# Nanobody variants against a Eubacteriales thioredoxin

Target, thioredoxin from Eubacteriales: MSERIIHATVANFDELVKKDGLCLVDFWANWCGPCKMLAPVIEQYVGENKDITVLKVDVDEEEALARRFGIMSIPTLILFKDGSEVAKDVGYKNLQQLNMFVENNK

Starting nanobody, numbered sequentially along the chain: QVQLVESGGGLVQPGRSLRLSCAASGYIFGIGRMAWYRQAPGKQRELVASIYRSGNTDYADSVKGRFTISRDNGKNTVYLQMNSLKPEDTAVYYCNVGYIQYWGQGTQVTVSS

In silico complex, binder last:
Amino acid sequence: MSERIIHATVANFDELVKKDGLCLVDFWANWCGPCKMLAPVIEQYVGENKDITVLKVDVDEEEALARRFGIMSIPTLILFKDGSEVAKDVGYKNLQQLNMFVENNK
Amino acid sequence: QVQLVESGGGLVQPGRSLRLSCAASGYIFGIGRMAWYRQAPGKQRELVASIYRSGNTDYADSVKGRFTISRDNGKNTVYLQMNSLKPEDTAVYYCNVGYIQYWGQGTQVTVSS
């Protein structure tokens, strides 16, 4: 896992997401097939785009975060720019779709 | 494979009560959240109530104070106690476990005089 892909918790989420620039939040669980398919896509994306940080939020371990953001299905991606939520989408994405999601909303 | 079996629906008069049950079976991981949804004819499926492993609950505004969600973790079962039923509660009720999009046949609730 890239050093710019960080496990976020209830305790540190607000601090991590408020950093300047782009932050992509990935709500996931290890039993979730589509989430596991998305993980290598995110690794490749971060390797190709050095200006983004990814926060991974395990919905089973971080119940309060999943509840706070109204997460009903996973994977769910939420894009933050300069600490503010700018986009949210549900479901698996390949690399092209992930690029478009970020580019269309930054 | 996950199987969800909803039961307890029926035809009742306004003001009466029903108790819905949903048993989840099969290969189930991550039962951190259980929920009830409902769908009236021609309408979108809407969240009615959620319960988390911690016991925290959330309710749609339209059912607060009338409906109570509960769970039996030992049996992977979620319940919905529906009191003071109104005609606008008429819908097919579906349960959901975890964060996966499995939908069964549901159980019909009809509230009519």

Every structure and effect reported here was computed rather than measured.

## Variant 1

For the Thr57 to Trp variant, predicted affinity fell sharply relative to the starting design. In the binder's CDR2, Thr57 had hydrogen-bonded to target Arg67 through its backbone. The variant could not be placed reliably, and that contact alone did not explain why.

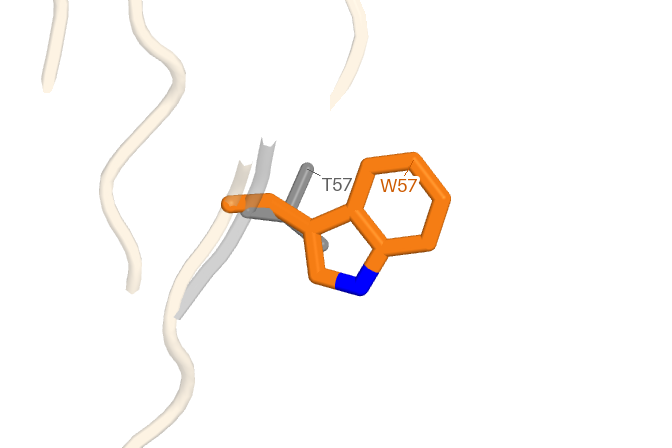
Thr57 to Trp on the earlier pose, with the old side chain gray, the new one orange and no target residues (blue in other close-ups) near enough to draw. Throughout, dashed lines are the polar contacts of just the one model drawn; some don't hold up in repeat predictions, and the text doesn't count them.

## Variant 2

Asp58 to Pro, also in CDR2, was predicted to be highly detrimental to binding. Asp58 had formed a salt bridge with target Arg67, and no dependable pose emerged without it. Proline removed the charge and restricted the backbone, either of which may have mattered.

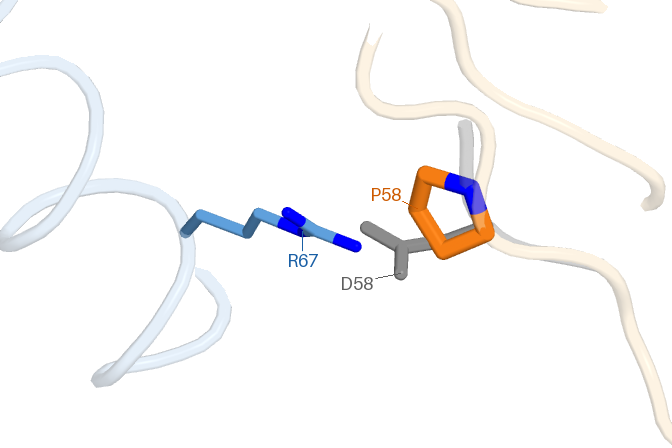
Asp58 to Pro on the earlier pose, with target Arg67.

## Variant 3

When Arg33 to Met was modeled, the complex was stabilized, and the variant became the current lead. This CDR1 arginine had only grazed target Ile71 and Met72, whereas methionine packed against Met72. A flexible, nonpolar side chain plausibly suited that hydrophobic loop residue.

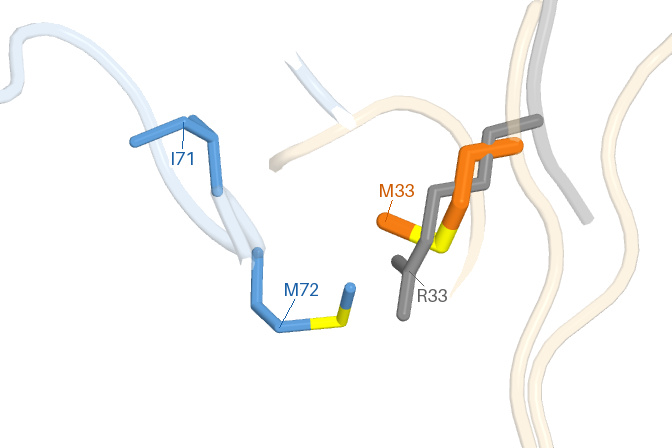
Arg33 to Met, with target Ile71 and Met72.

## Variant 4

In this model, Phe29 to Met, Tyr52 to Lys and Asp58 to Tyr together left the binder much worse at binding. In the current lead, Phe29 brushed target Trp31, Tyr52 rested on Glu63 and Arg67, and Asp58 paired with Arg67. The variant had no reliable pose. Adding positive charge and removing negative charge near Arg67 may have contributed.

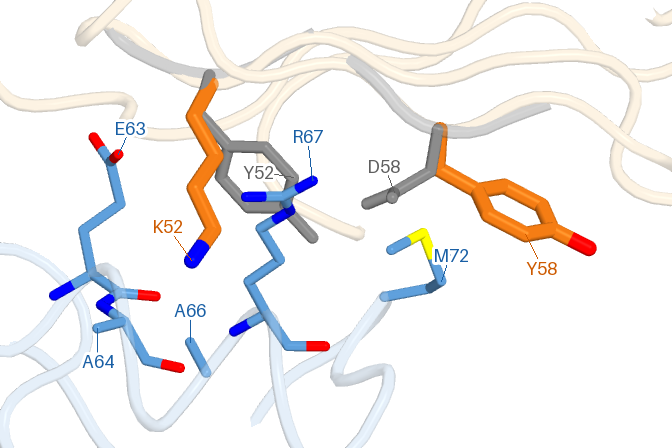
Tyr52 to Lys and Asp58 to Tyr on the earlier pose, with target Glu63, Arg67 and Met72.

## Variant 5

Gly30 to Ala, Ser54 to Thr and Asp58 to Glu amounted to a probable severe impairment. Gly30 had lightly touched target Trp31 and Asp60, Ser54 had hydrogen-bonded to Glu63, and Asp58 had bridged to Arg67. Although conservative, the mutations left the pose uncertain, possibly because these polar contacts required precise geometry.

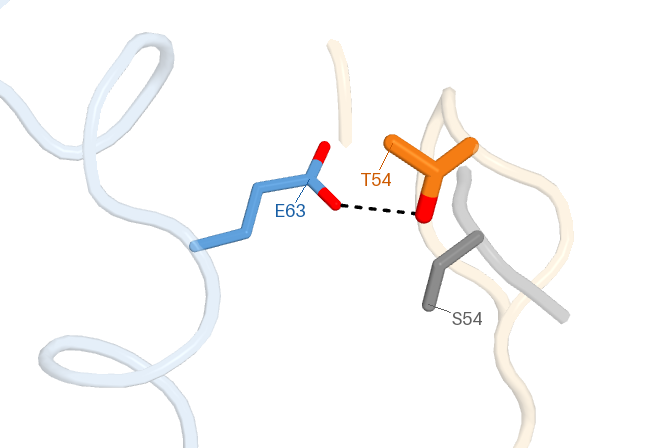
Ser54 to Thr, with target Glu63.

## Variant 6

With Ser50 to Gly, Tyr99 to Arg and Ile100 to Val, predicted affinity fell relative to the current lead. Tyr99, in CDR3, had contacted target Trp31, Val59, Ala66 and Ile71 through Ile74, with a backbone hydrogen bond to Ile74. Arg99 engaged only Trp31, by packing and a hydrogen bond to its backbone.

The binder shifted: Val100 packed on target Ser73, Ile74, Val90 and Gly91, while position 50 still only skimmed Met72. Binder Arg53 and Ser54 lost their backbone hydrogen bonds to target Glu63. The new packing apparently did not compensate.

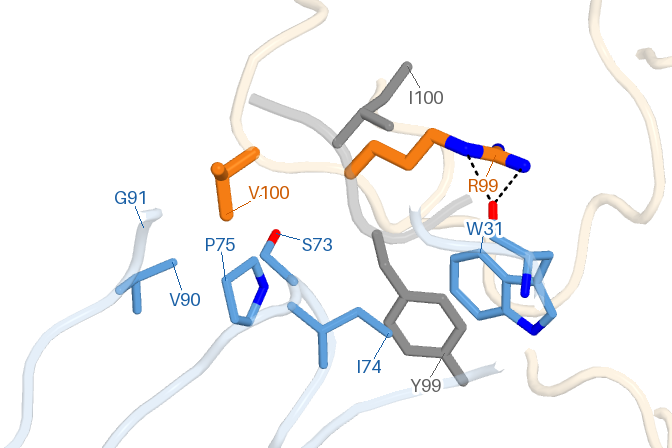
Tyr99 to Arg and Ile100 to Val, with the old binder laid onto the new pose near target Trp31, Ser73, Ile74 and Val90.

## Variant 7

The combination of Tyr52 to Asp, Ser54 to Gln and Asp58 to Glu was predicted to be strongly detrimental. All three CDR2 positions had contacted the target helix bearing Glu63 and Arg67, and no convincing pose remained. Replacing a ring with an acid near Glu63 may have been unfavorable, but no mutation was isolated.

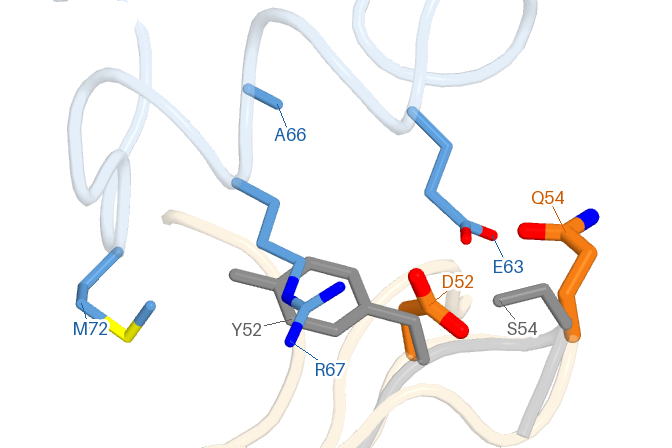
Tyr52 to Asp and Ser54 to Gln on the earlier pose, with target Glu63, Ala66, Arg67 and Met72.

## Variant 8

Modeling Gly98 to Leu greatly destabilized the complex. Both residues made only marginal contact with target Trp31, but the pose moved. Binder Met33 and Leu47 left target Met72, and binder Arg53 exchanged its backbone hydrogen bond to Glu63 for a salt bridge with Asp60. CDR3 may have needed glycine's small size or flexibility here.

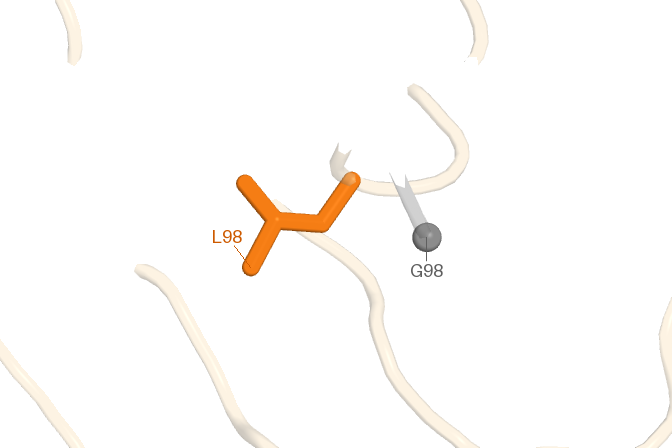
Gly98 to Leu, with no target residue near enough to draw.

## Variant 9

In this model, Ile100 to Gly appeared to make a better binder, which became the current lead. Ile100 had grazed target Trp31 and Met72, and glycine grazed only Met72. Binder Gln101 also lost its hydrogen bond and packing with target Ser73. The contacts did not explain the gain, though glycine may have relaxed the loop beside binder Tyr99.

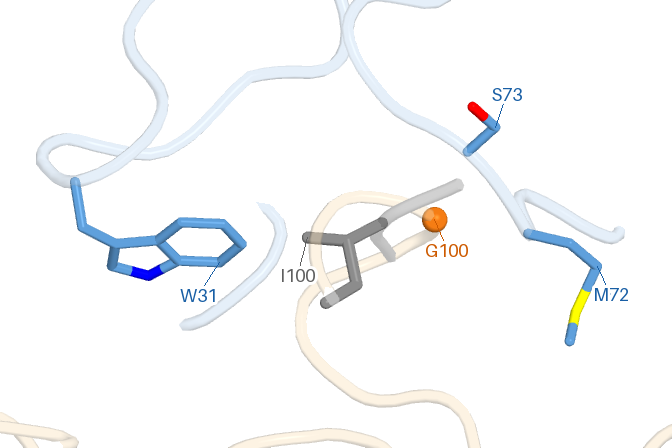
Ile100 to Gly, with target Trp31, Met72 and Ser73.

## Variant 10

Ile28 to Thr, Asn56 to Leu and Thr57 to Trp were together a probable improvement, and all were carried into the current lead. Position 28 made no consistent contact before or after. Asn56 had packed only on target Arg67, whereas Leu56 also covered Glu63 and Ala64, and binder Asp58 added packing on Arg67.

Trp57 kept the backbone hydrogen bond to Arg67, so the mutation that had fared badly alone was tolerated in this background. Leucine's wider nonpolar contact with the helix was a plausible, but unisolated, source of the gain.

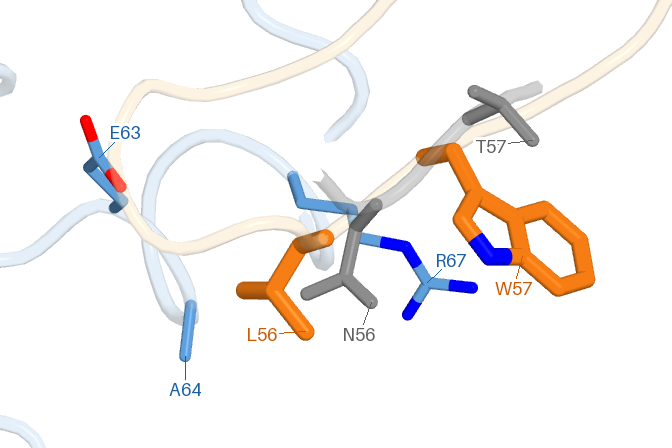
Asn56 to Leu and Thr57 to Trp, with target Glu63, Ala64 and Arg67.

## Variant 11

For the Gly100 to Val variant, predicted affinity dropped steeply. Valine packed on target Trp31 where glycine had brushed Met72, and binder Tyr99 gained a backbone hydrogen bond to Met72. These added contacts did not account for the loss. As with the original isoleucine, a branched side chain may have constrained the loop.

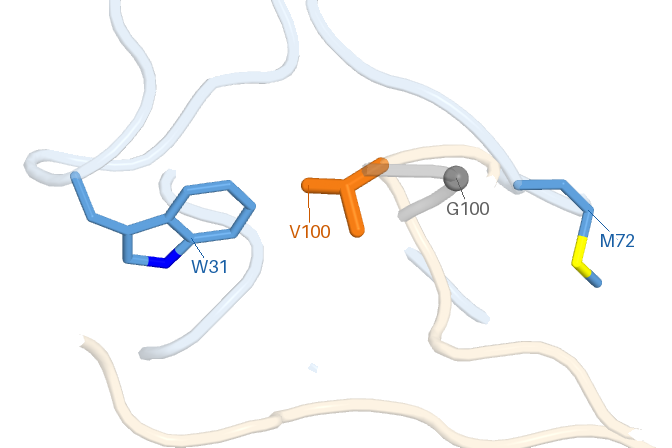
Gly100 to Val, with target Trp31 and Met72.

## Variant 12

Tyr99 to Phe was detrimental to predicted binding. Phenylalanine retained the packing against target Trp31, Val59 and Ile71 through Ile74. The result suggested a role for the tyrosine hydroxyl, although the contacts identified no partner for it.

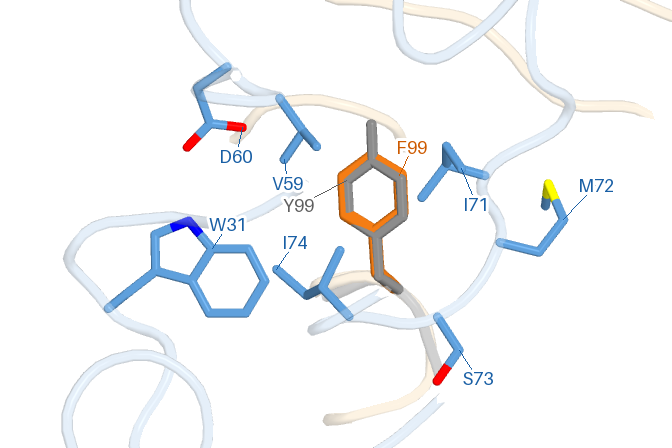
Tyr99 to Phe, with target Trp31, Val59, Asp60 and Ile71 through Ile74.

## Variant 13

When Tyr52 to Met was modeled, the complex was destabilized. Methionine still packed on target Glu63 and Arg67 and added Ala66, but binder Asp58 lost its salt bridge and packing with Arg67. The tyrosine ring may have helped position that arginine.

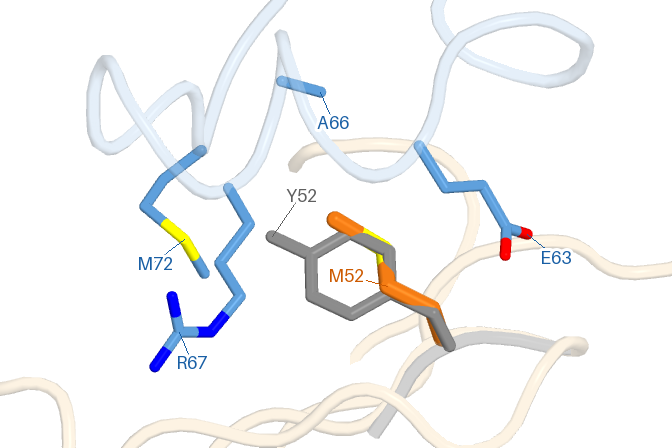
Tyr52 to Met, with target Glu63, Ala66, Arg67 and Met72.

## Variant 14

In this model, Tyr52 to Arg left the binder far worse at binding. Arginine likewise kept contact with target Glu63 and Arg67 and reached Ala66. Losing the ring while placing a positive charge beside Arg67 probably outweighed the extra contact.

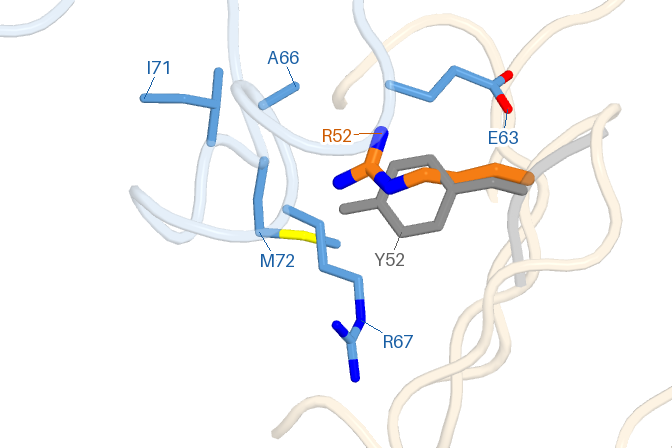
Tyr52 to Arg, with target Glu63, Ala66, Arg67, Ile71 and Met72.

## Variant 15

Reverting Met33 to Arg was a probable wash, and the current lead kept methionine. Arginine now packed on target Met72 as methionine had, presumably through its aliphatic stem. Methionine's earlier advantage thus seemed to depend on the rest of the binder.

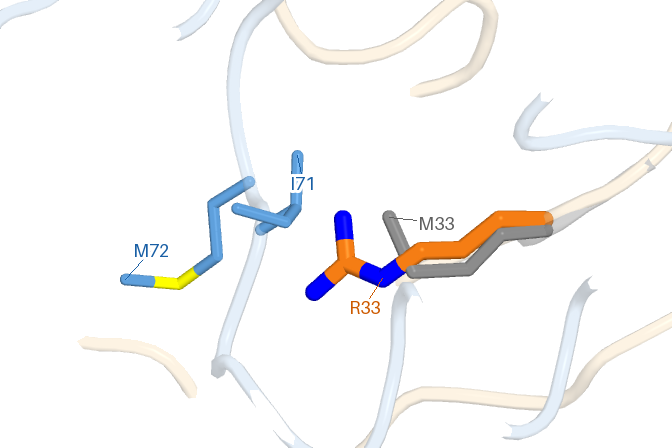
Met33 to Arg, with target Ile71 and Met72.

## Variant 16

For the Tyr99 to Glu variant, predicted affinity fell markedly. Tyrosine had lain against target Trp31, Val59 and Ile71 through Ile74, and the variant could not be positioned with confidence. Burying a carboxylate in this largely hydrophobic patch would likely have been costly.

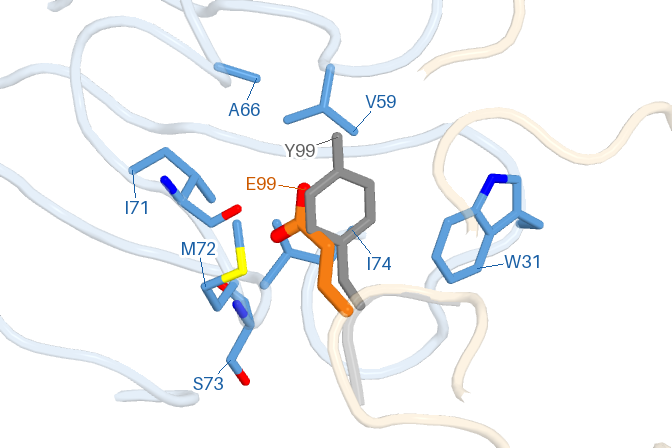
Tyr99 to Glu on the earlier pose, with target Trp31, Val59 and Ile71 through Ile74.

## Variant 17

Tyr99 to Thr was predicted to be very detrimental and also gave no trustworthy pose. Threonine offered a hydroxyl without a charge, but was probably too short to span the target patch from Trp31 to Ile74.

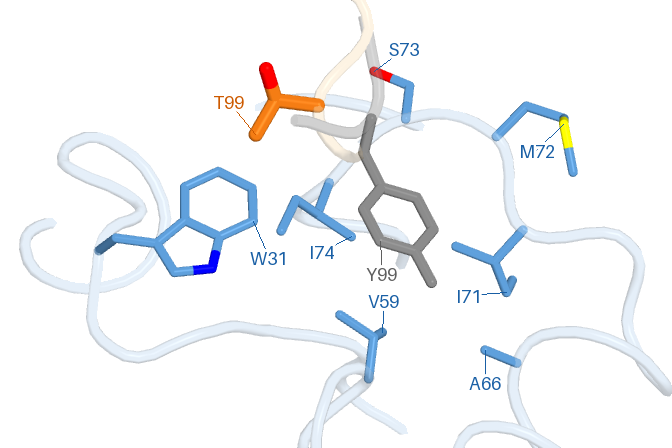
Tyr99 to Thr on the earlier pose, with target Trp31, Val59 and Ile71 through Ile74.

## Variant 18

When Tyr52 to Phe, Leu56 to Glu and Asp58 to Phe were modeled together, the complex was greatly destabilized. Phe52 kept target Glu63 and Arg67 and added Ala66, while binder Tyr37 gained packing on target Met72. Phe58 made no lasting contact. Glu56 took over the salt bridge to Arg67 but lacked leucine's packing on Glu63 and Ala64. Relocating the acid was apparently insufficient, though individual effects were unresolved.

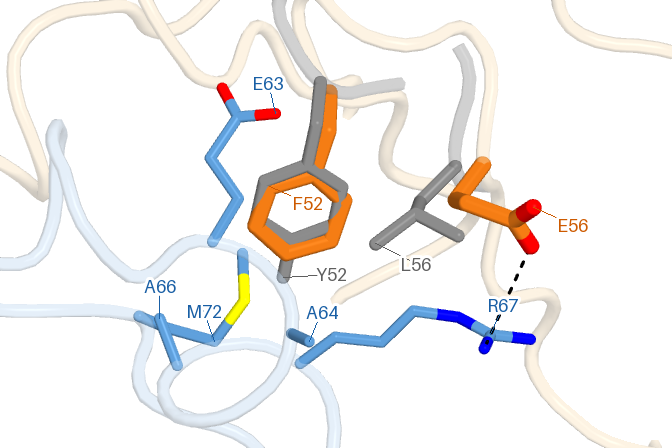
Tyr52 to Phe and Leu56 to Glu, with target Glu63, Ala64, Ala66 and Arg67.

## Variant 19

In this model, Tyr99 to Arg alone left the binder much poorer at binding, with no reliable pose. Arginine had length, but its charged tip was probably a poor substitute for an aromatic ring against target Trp31, Val59 and Ile74.

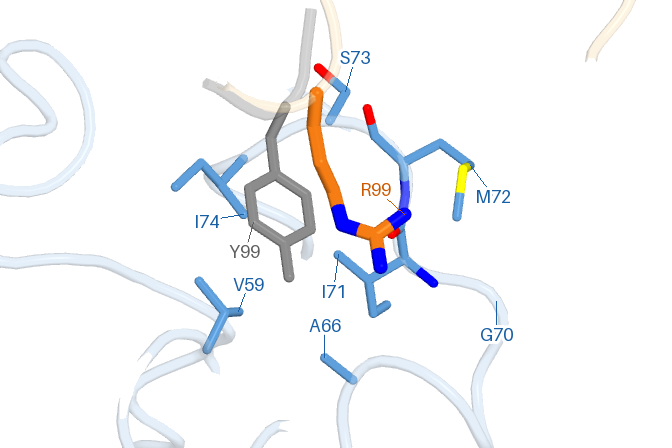
Tyr99 to Arg on the earlier pose, with target Val59, Ala66 and Gly70 through Ile74.

## Final design and target preferences

The best design was variant 10: QVQLVESGGGLVQPGRSLRLSCAASGYTFGIGMMAWYRQAPGKQRELVASIYRSGLWDYADSVKGRFTISRDNGKNTVYLQMNSLKPEDTAVYYCNVGYGQYWGQGTQVTVSS

It carried Ile28 to Thr, Arg33 to Met, Asn56 to Leu, Thr57 to Trp and Ile100 to Gly. Its interface was modeled with confidence, and its predicted binding far exceeded that of the starting design.

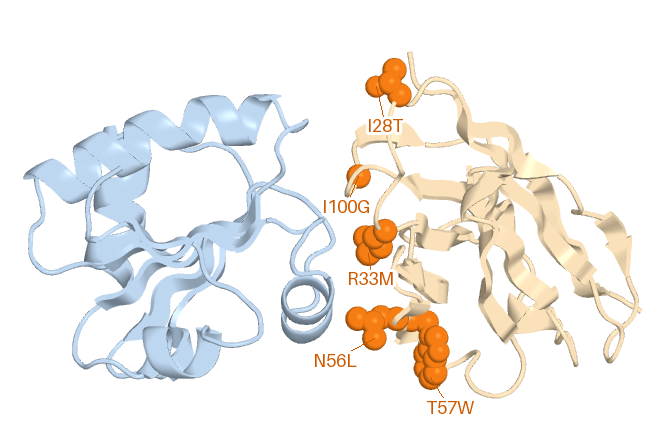
The final complex, with the target pale blue, the binder pale orange and the mutated side chains as orange spheres.

On the target's hydrophobic patch of Trp31, Val59 and Ile71 through Ile74, the predictions favored binder Tyr99, flanked by glycines at 98 and 100. Binder Phe29 added packing on Trp31, while framework Leu47 and a long side chain at 33, methionine or arginine, covered Met72.

At the target helix, they favored binder Tyr52 against Glu63 and Arg67, with Asp58 forming the salt bridge to Arg67. The best design also placed nonpolar Leu56 on this helix and kept hydrogen bonds from Arg53 and Ser54 to Glu63 and from the backbone of residue 57 to Arg67.

The predictions argued against charged or short residues at binder position 99, loss of its hydroxyl, branched residues on either side of it, and replacement of Tyr52 or Asp58.